# Fitting a helical minibinder to a beta-lactamase domain protein

A histidine sits in a surface loop of the target, a beta-lactamase domain protein from Actinomycetes, with a glutamate before it and a proline and an aspartate after it. Its ring can both pack against a partner and form hydrogen bonds. Around it lie further loops carrying nonpolar side chains, and a helix rich in charged ones.

Target sequence: MKVMKKSHACVRLEKDGQILVLDPGVFSEADAAVGADAILITHEHPDHFDEERLRAALEANPAAEIWTLRSVAEQVCAAFPGRVHTVGHGDTFTAVGFDVQVHGEWHAEIHPDVPPMTNVGYLIDGGKVFHPGDALTVPDRAVETLMLPVMPPWGKISEVIDYIREVKPQRAFDIHDALVTDLARPIYDSTLAALVGAEHLRLVSGESTAL

Starting minibinder, 65 residues long: GPEEDVRRARELMDRIADAPDSPDAPADAKELKRLMRENPEEMIQYFALIQYVVFSLYAAARARQ

This is the structural model for those sequences.
């Protein structure tokens, strides 16, 4: 399996000539989801979900389909009839040869005055990759590669450190990183390196690596 | 341009926040996302307001329907 980072929270997974794309949002490249055989969306915030990114992908590949939670599915199902599947916490499915298990129900709390929002995480191929969206959900399975939200406005670095220590992944790749300045990255990275045993890696947009 | 996009975004944010269950809210939300996509450097200054206030109110309204 090969992973490619696109901007912010968008991740492309390739296995056996098939491409799964997660969270192509408004900060992702215009072609971030183009070439996808399947698309997964974690929640409805614009930085993880953009209908125009989905349209680009589904027009480019007539066989491409979307799996997502109800809040996103209900917004897009009319535009892509028969190609949008609603999933939720505890569901399992196969998307173009990728085995997927759904974990989590809620976006991390912003503040008690902000209405709660639903969010799901996707565990791919028995834990080879976990993408939590905007949550610190710990799946009930081992995780090899964790897509780690870095410097999220809704999380303290102590919460992120405790999250990695609880999940115990072999490696973590940064997501949610479009908000991080060049000044802040070394501070965050050095703190994680000092306090976490998991390999913490940064892929720049368009960079790929084998898993 | 960028100045017009900022004015339009503020108008859309106010419209959605004032009436998140309006029949117009879905179209207003799509237009606001278009501005975020097409002018990200100007829209980033409104990121928290758009995502955590406006889109949270919109999502909550749809969940009640």
């Amino acid at each position: 399996m090969k992973v490619m980072k696109k901007s912010h929270a968008c991740v492309r997974l390739e296995k056996d000539g098939q491409i799964l794309v997660l969270d192509p949002g408004v900060f992702s490249e215009a072609d971030a989801a183009v070439g996808a055989d399947a698309i997964l969306i974690t929640h409805e915030h614009p930085d993880h979900f953009d209908e125009e990114r989905l349209r680009a992908a589904l027009e480019a590949n007539p066989a491409a389909e979307i799996w997502t939670l109800r809040s996103v599915a209900e917004q897009v199902c009319a535009a892509f009839p028969g190609r949008v599947h609603t999933v939720g916490h505890g569901d399992t499915f196969t998307a173009v040869g990728f085995d997927v298990q759904v974990h989590g129900e809620w976006h991390a709390e912003i503040h008690p005055d902000v209405p709660p929002m639903t969010n799901v995480g996707y565990l791919i191929d028995g834990g080879k990759v976990f993408h939590p969206g905007d949550a610190l959900t710990v799946p009930d399975r081992a995780v090899e590669t964790l897509m780690l939200p870095v410097m999220p406005p809704w999380g303290k670095i102590s919460e992120v450190i405790d999250y990695i220590r609880e999940v115990k992944p072999q490696r973590a790749f940064d997501i949610h990183d479009a908000l991080v300045t060049d000044l802040a990255r070394p501070i965050y990275d050095s703190t994680l390196a000092a306090l976490v045993g998991a390999e913490h890696l940064r892929l720049v947009s368009g960079e790929s690596t084998a898993l | 341009g960028p100045e017009e996009d900022v004015r339009r975004a503020r108008e859309l944010m106010d419209r959605i926040a004032d009436a998140p269950d309006s029949p117009d809210a879905p179209a207003d939300a799509k237009e606001l996302k278009r501005l975020m996509r097409e002018n990200p450097e100007e829209m980033i200054q409104y990121f928290a307001l758009i995502q955590y206030v406006v889109f949270s109110l919109y999502a909550a309204a749809r969940a009640r329907q």

All the structures described here are computed, and every change in binding is a prediction, not a measurement.

The starting binder meets the target with two main surfaces. On helix 4, F47 rests against target F27, D47 and L179, while Q51, Y52 and F55 gather around the loop containing the histidine, target H45. Farther along, L57 and A60 cover target P115, and R62 pairs with target E44. On helix 2, K33, M36 and R37 face target V26 and the stretch from P46 to R53. Between the two surfaces, P40 of helix 3 touches target F27.

Each trial makes one mutation in the incumbent, the best design so far, and is judged against it.

## The far end of helix 4

Trial 1 makes Y58→N in helix 4, and predicted affinity is much lower. The tyrosine only grazes target Q75, yet with asparagine in its place the binder cannot be positioned reliably. So light a contact does not explain so large an effect. Asparagine is a poor helix former, and one possibility is that it unsettles the helix carrying much of the interface. Y58 stays.

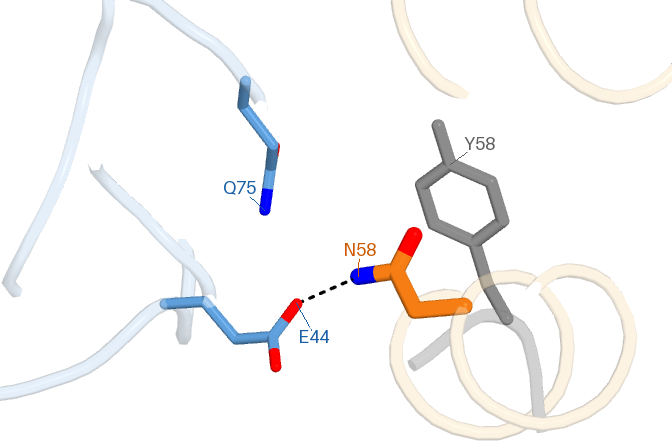
Binder Y58→N near target E44 and Q75, with the old side chain in gray, the new one in orange and target residues in blue. Dashes in these pictures mark polar contacts in a single prediction; the description keeps to bonds found in a majority of the models.

Trial 2 changes the next residue, A59→S, and the variant comes out behind in the prediction. Alanine lies just within reach of target E44 and M117, and serine adds a hydroxyl that forms a hydrogen bond with E44. A new hydrogen bond need not be a net gain, because the polar group takes up room and both partners must shed water. Those costs may outweigh the bond here, and the incumbent keeps its alanine.

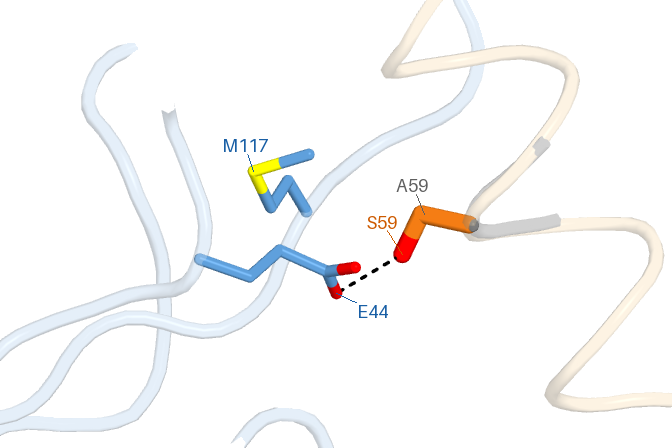
Binder A59→S, shown with target E44 and M117.

With S56→T, a turn earlier in helix 4, trial 3 ranks far worse. Serine makes glancing contact with target H45, V114, P115 and M117, whereas the threonine variant has no dependable modelled placement. Threonine retains the hydroxyl but adds a methyl group on the beta carbon, close to the backbone. That branch suits a helix less well and may crowd the nearby target loops. The mutation is dropped.

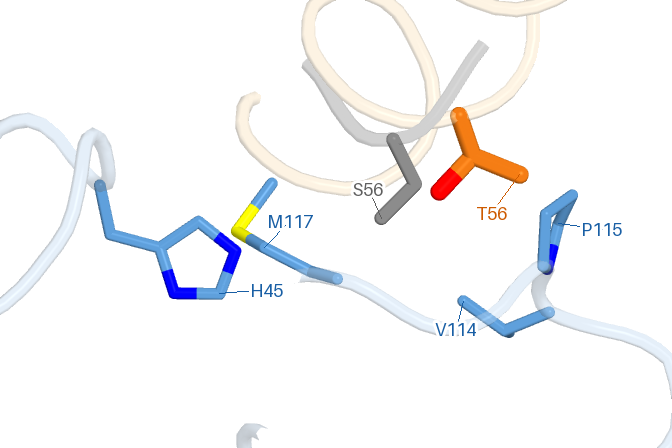
Binder S56→T among target H45, V114, P115 and M117.

## The rim of the interface

Trial 4 introduces P40→Y in helix 3, giving what is expected to be a weaker binder. Both proline and tyrosine lie against target F27, but the surrounding contacts change. Binder M36 gains contact with F27, and binder I44 with target A178 and L179, while binder F47 loses its hold on target F27, D47 and L179. The larger ring seems to rearrange this patch at the expense of F47, and the new contacts apparently do not compensate. P40 is retained.

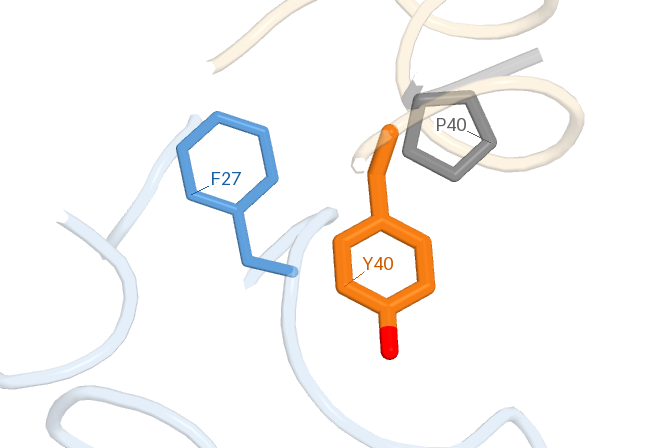
Binder P40→Y beside target F27.

In trial 5, R62→P near the end of helix 4 leaves predicted affinity far lower. Arginine forms a salt bridge with target E44 and lies along target Q75; with proline, no trustworthy arrangement of the complex emerges. Proline removes both the charge and the long side chain, and it also lacks the backbone NH that a helix uses for hydrogen bonding. This trial cannot separate the lost contacts from damage to the helix. R62 remains.

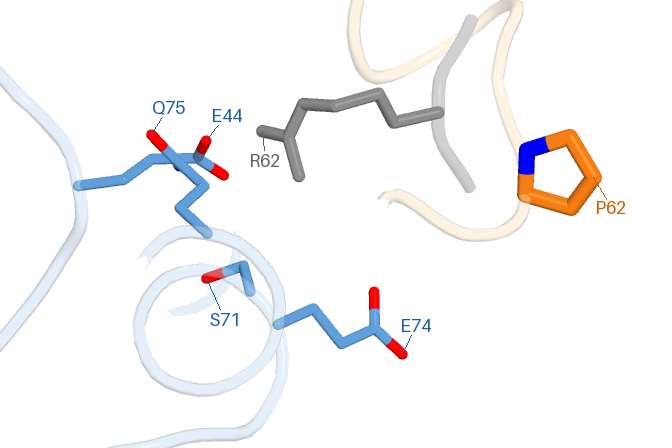
Binder R62→P with target E44, S71, E74 and Q75.

Trial 6 turns to helix 2 with K33→S, which comes out far behind in the prediction. Lysine lays its hydrocarbon stem against target P46 and donates a hydrogen bond to the backbone of target F49. Where the serine variant sits is uncertain. Serine is probably too short to make either contact, so the mutation may remove an anchor for helix 2. The incumbent is unchanged.

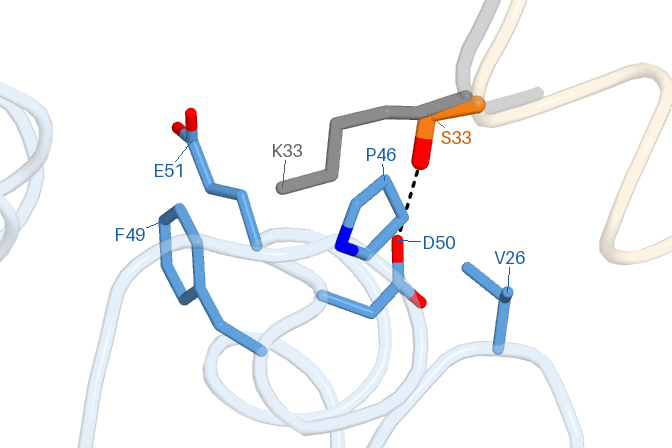
Binder K33→S facing target V26, P46, F49, D50 and E51.

## Around the histidine loop

Trial 7 makes F55→S in the middle of helix 4, and the design ranks far worse. Phenylalanine rests on target P46, a common pairing of an aromatic face with a proline ring. Serine instead forms a hydrogen bond with target H45, and the whole binder shifts. Binder M36 picks up target F27, and binder I44 picks up target A178 and L179. Meanwhile binder Q51 loses its contact with P46 and its hydrogen bonds to H45 and the backbone of target D47. The phenyl ring, which is kept, appears to hold the helix in register with this loop.

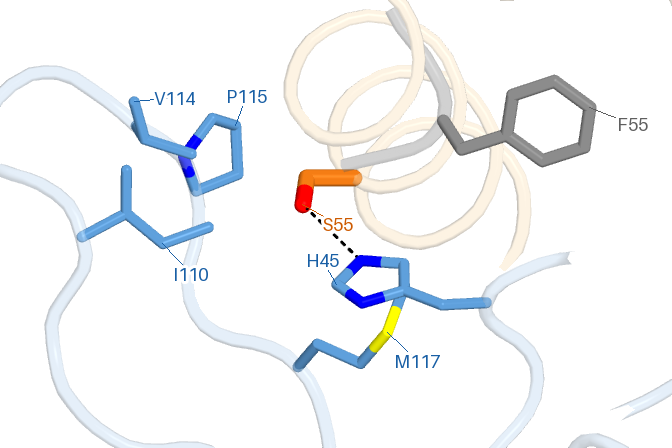
Binder F55→S with target H45, I110, V114, P115 and M117, the old binder superimposed on the new pose.

Trial 8 makes A48→M, earlier in helix 4, and predicted affinity is higher. Alanine has no consistent contact with the target, whereas methionine reaches target P153. On helix 2, K33 also gains contact with target V26. Methionine is flexible, nonpolar and comfortable in a helix, so it plausibly covers unused surface on the proline without pushing its neighbours aside. The M48 design becomes the incumbent.

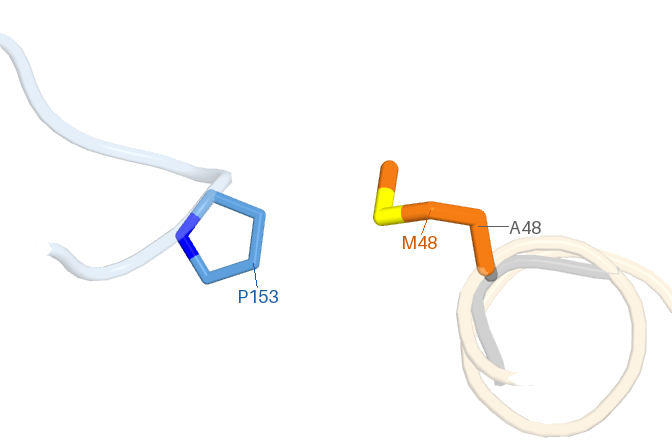
Binder A48→M next to target P153.

The variant in trial 9, K33→L on helix 2, is expected to be a much weaker binder. In the incumbent, lysine touches target V26 and P46, bonds to the backbone of target F49 and forms a salt bridge with target E51. The leucine variant cannot be placed with any assurance. Leucine offers nonpolar surface and favors helices, but like serine it has neither lysine's reach nor its charged tip. The two substitutions together suggest that those features matter, and K33 stays.

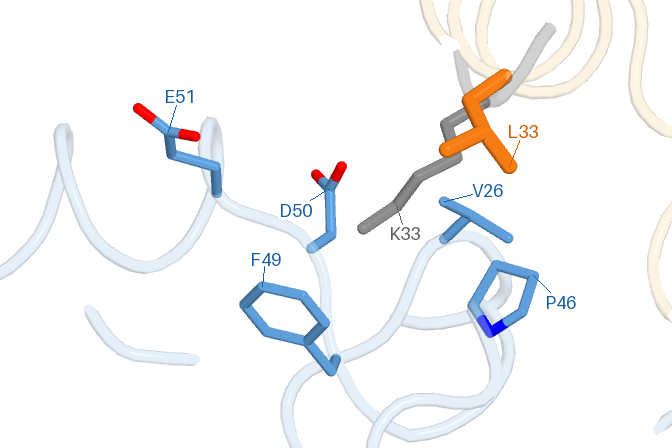
Binder K33→L, shown against target V26, P46, F49, D50 and E51.

Trial 10 shortens a helix 4 side chain by one methylene group, Q51→N, and comes out ahead in the prediction. Glutamine lies against target H45, P46 and D47, with a backbone hydrogen bond to H45 and hydrogen bonds to both the backbone and side chain of D47. Asparagine gives up the P46 contact but preserves the rest, and binder S56 now forms a hydrogen bond with H45. The shorter amide may let the helix settle more snugly against the loop. N51 is carried forward with M48 in the new incumbent.

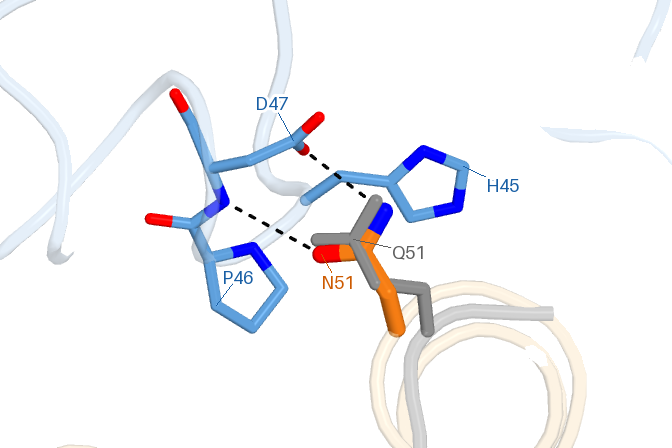
Binder Q51→N at target H45, P46 and D47.

Trial 11 adds a hydroxyl to a helix 4 ring, F55→Y, and predicted affinity is much lower. The ring leaves target P46 and lies against target E44 and M117 instead. Binder M36 gains target F27, but binder K33 loses its links to target V26, F49 and E51. Serine and tyrosine differ greatly in size, yet both bring a hydroxyl and both give up the proline contact. This position seems to need a wholly nonpolar ring seated on P46, and F55 is retained.

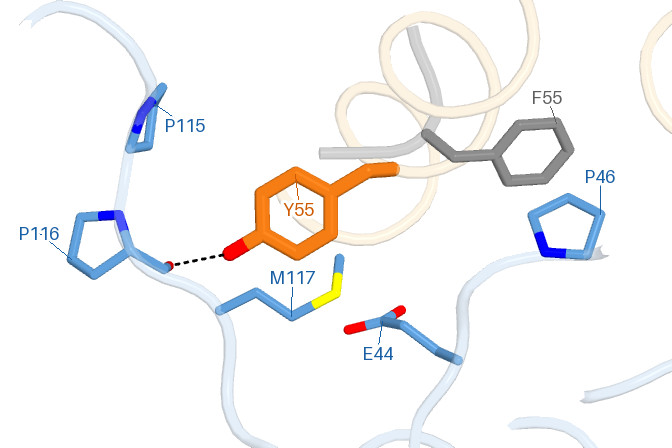
Binder F55→Y with target E44, P46, P115, P116 and M117.

## Helix 4 beside target E44 and Q75

Trial 12 applies Y58→N to the present incumbent, and it ranks far worse, as it did in the starting design. This time the contacts can be inspected: asparagine forms a hydrogen bond with target Q75, which tyrosine only brushes. Binder M36 and I44 gain target F27, and binder F55 gains target E44. However, binder K33 parts from target V26 and F49, and binder N51 loses its backbone hydrogen bond to target H45. Y58 stays, and its value may lie in supporting the binder's shape more than in touching the target.

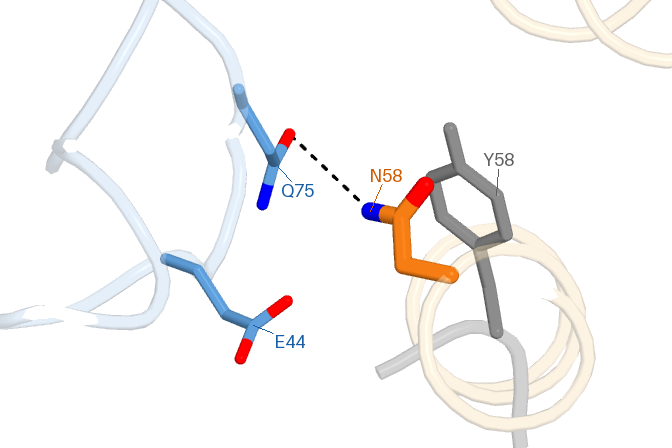
Binder Y58→N alongside target E44 and Q75.

In trial 13, A59→T comes out far behind in the prediction. Alanine in this incumbent sits against target E44, and threonine touches both E44 and target M117. Back along the helix, N51 loses its packing against target D47 and its bond to that residue's backbone, and S56 loses its bond to target H45. The branched side chain may act as a wedge that eases the helix off the loop. It is not adopted.

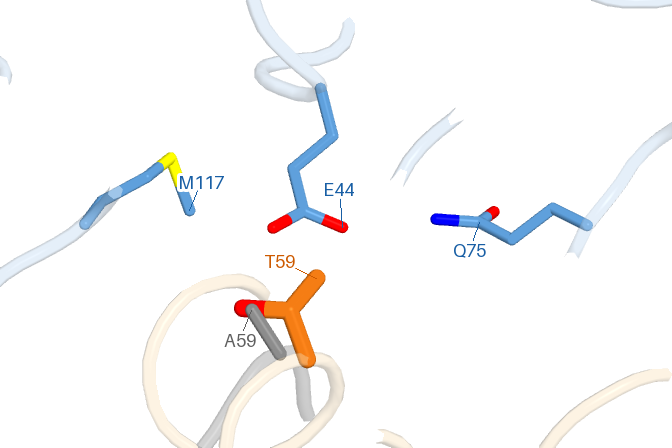
Binder A59→T near target E44, Q75 and M117.

Trial 14 tests A59→L at the same site, and this variant is expected to be a much weaker binder. The binder moves on the target, so that leucine meets target P115 where alanine met E44. Binder M36 and I44 gain target F27 and binder M48 gains target I110, but binder K33 loses target V26, F49 and E51. Serine, threonine and leucine differ in polarity and shape, and all rank below alanine. The simplest inference is that this position has room for little beyond a methyl group, and A59 remains.

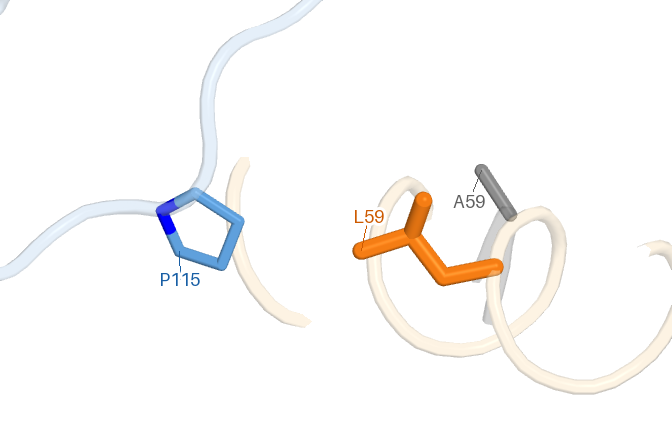
Binder A59→L with target P115, the old binder overlaid on the new pose.

## Polar side chains in and beyond the interface

Trial 15 reverses a charge on helix 2 with R37→E, and predicted affinity is far lower. Arginine lies across target V26, D50, E52 and R53 and forms a salt bridge with D50, although it is also close to the positive charge of R53. The glutamate variant yields no convincing bound arrangement. Glutamate might complement R53 alone, but it would forfeit the salt bridge and face the acidic D50 and E52. The patch as a whole seems to prefer a positive partner, and R37 is kept.

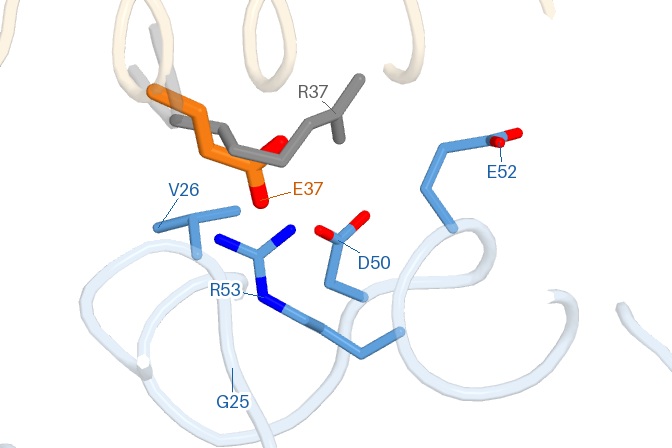
Binder R37→E with target G25, V26, D50, E52 and R53, the variant superimposed on the earlier design's pose.

Trial 16, S56→V in helix 4, ranks far worse. Serine forms a hydrogen bond with target H45, while valine makes no lasting contact with the target. Binder M36 and I44 gain target F27 and binder F55 gains target E44, as binder K33 loses target V26, F49 and E51. The missing hydroxyl may contribute, but threonine has one and also fared poorly. Their shared beta branch is the likelier common cause, and S56 stays.

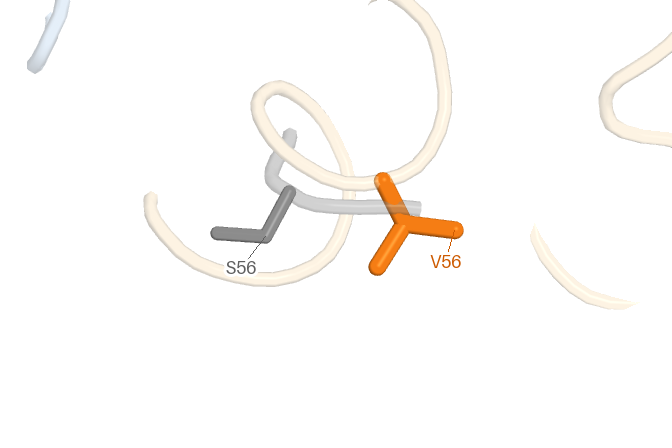
Binder S56→V, with the old binder overlaid on the new pose and no target residue near enough to draw.

Trial 17 makes D18→A in helix 1, and the design comes out far behind in the prediction. Neither aspartate nor alanine has a persistent contact with the target. Elsewhere, binder I44 gains target F27, and binder K33 loses its contact with target V26 and its salt bridge with target E51. The contacts do not explain how a remote mutation causes this, although an effect on the binder's own fold is possible. The incumbent keeps D18.

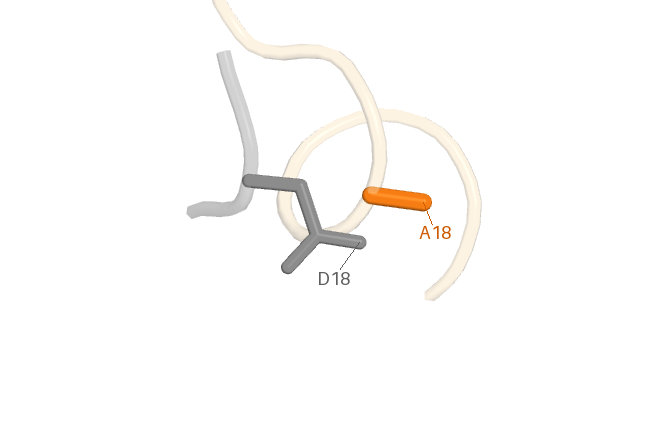
Binder D18→A, with no target residue close enough to be shown.

## The whole interface

The best design is the one from trial 10, carrying A48→M and Q51→N. Its predicted affinity is much higher than that of the starting design, and its interface is modelled with confidence.

Final sequence: GPEEDVRRARELMDRIADAPDSPDAPADAKELKRLMRENPEEMIQYFMLINYVVFSLYAAARARQ

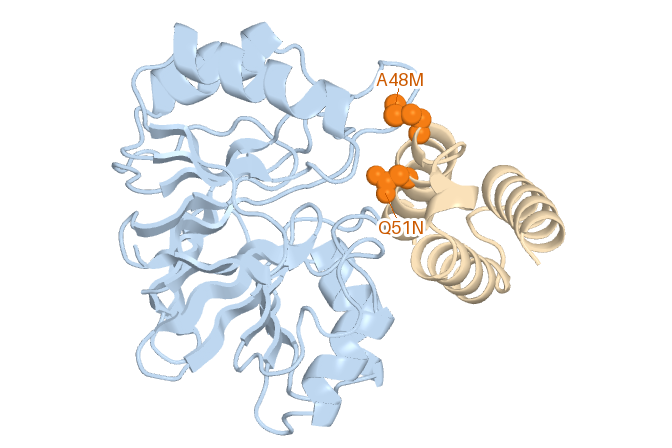
The final complex, with the target in pale blue, the binder in pale orange and the side chains that differ from the start, M48 and N51, as orange spheres.

Against this target, the predictions favor a helix fitted closely to the loop from E44 to D47. On the binder, that means a short amide at 51 bonding to target H45 and D47, phenylalanine at 55 over target P46, serine at 56 beside H45, and alanine at 59 against target E44. Nonpolar contacts surround this centre: a flexible side chain at 48 reaches target P153, Y52 meets target I110, P153 and W154, and F47 covers target F27 and L179. Long, positively charged side chains are favored at the rim, where binder K33, R37 and R62 pair with target E51, D50 and E44, respectively.

The predictions disfavor beta branching at binder position 56, added bulk at 40 or 59, a hydroxyl at 55, and mutations that remove those positive charges. They also favor keeping binder Y58 and D18, despite their slight or absent contact with the target. Extra packing on target F27 appears repeatedly in designs that rank worse, so a new contact is best judged by whether the bonds to the histidine loop, the packing of F47 and the contacts of K33 survive alongside it.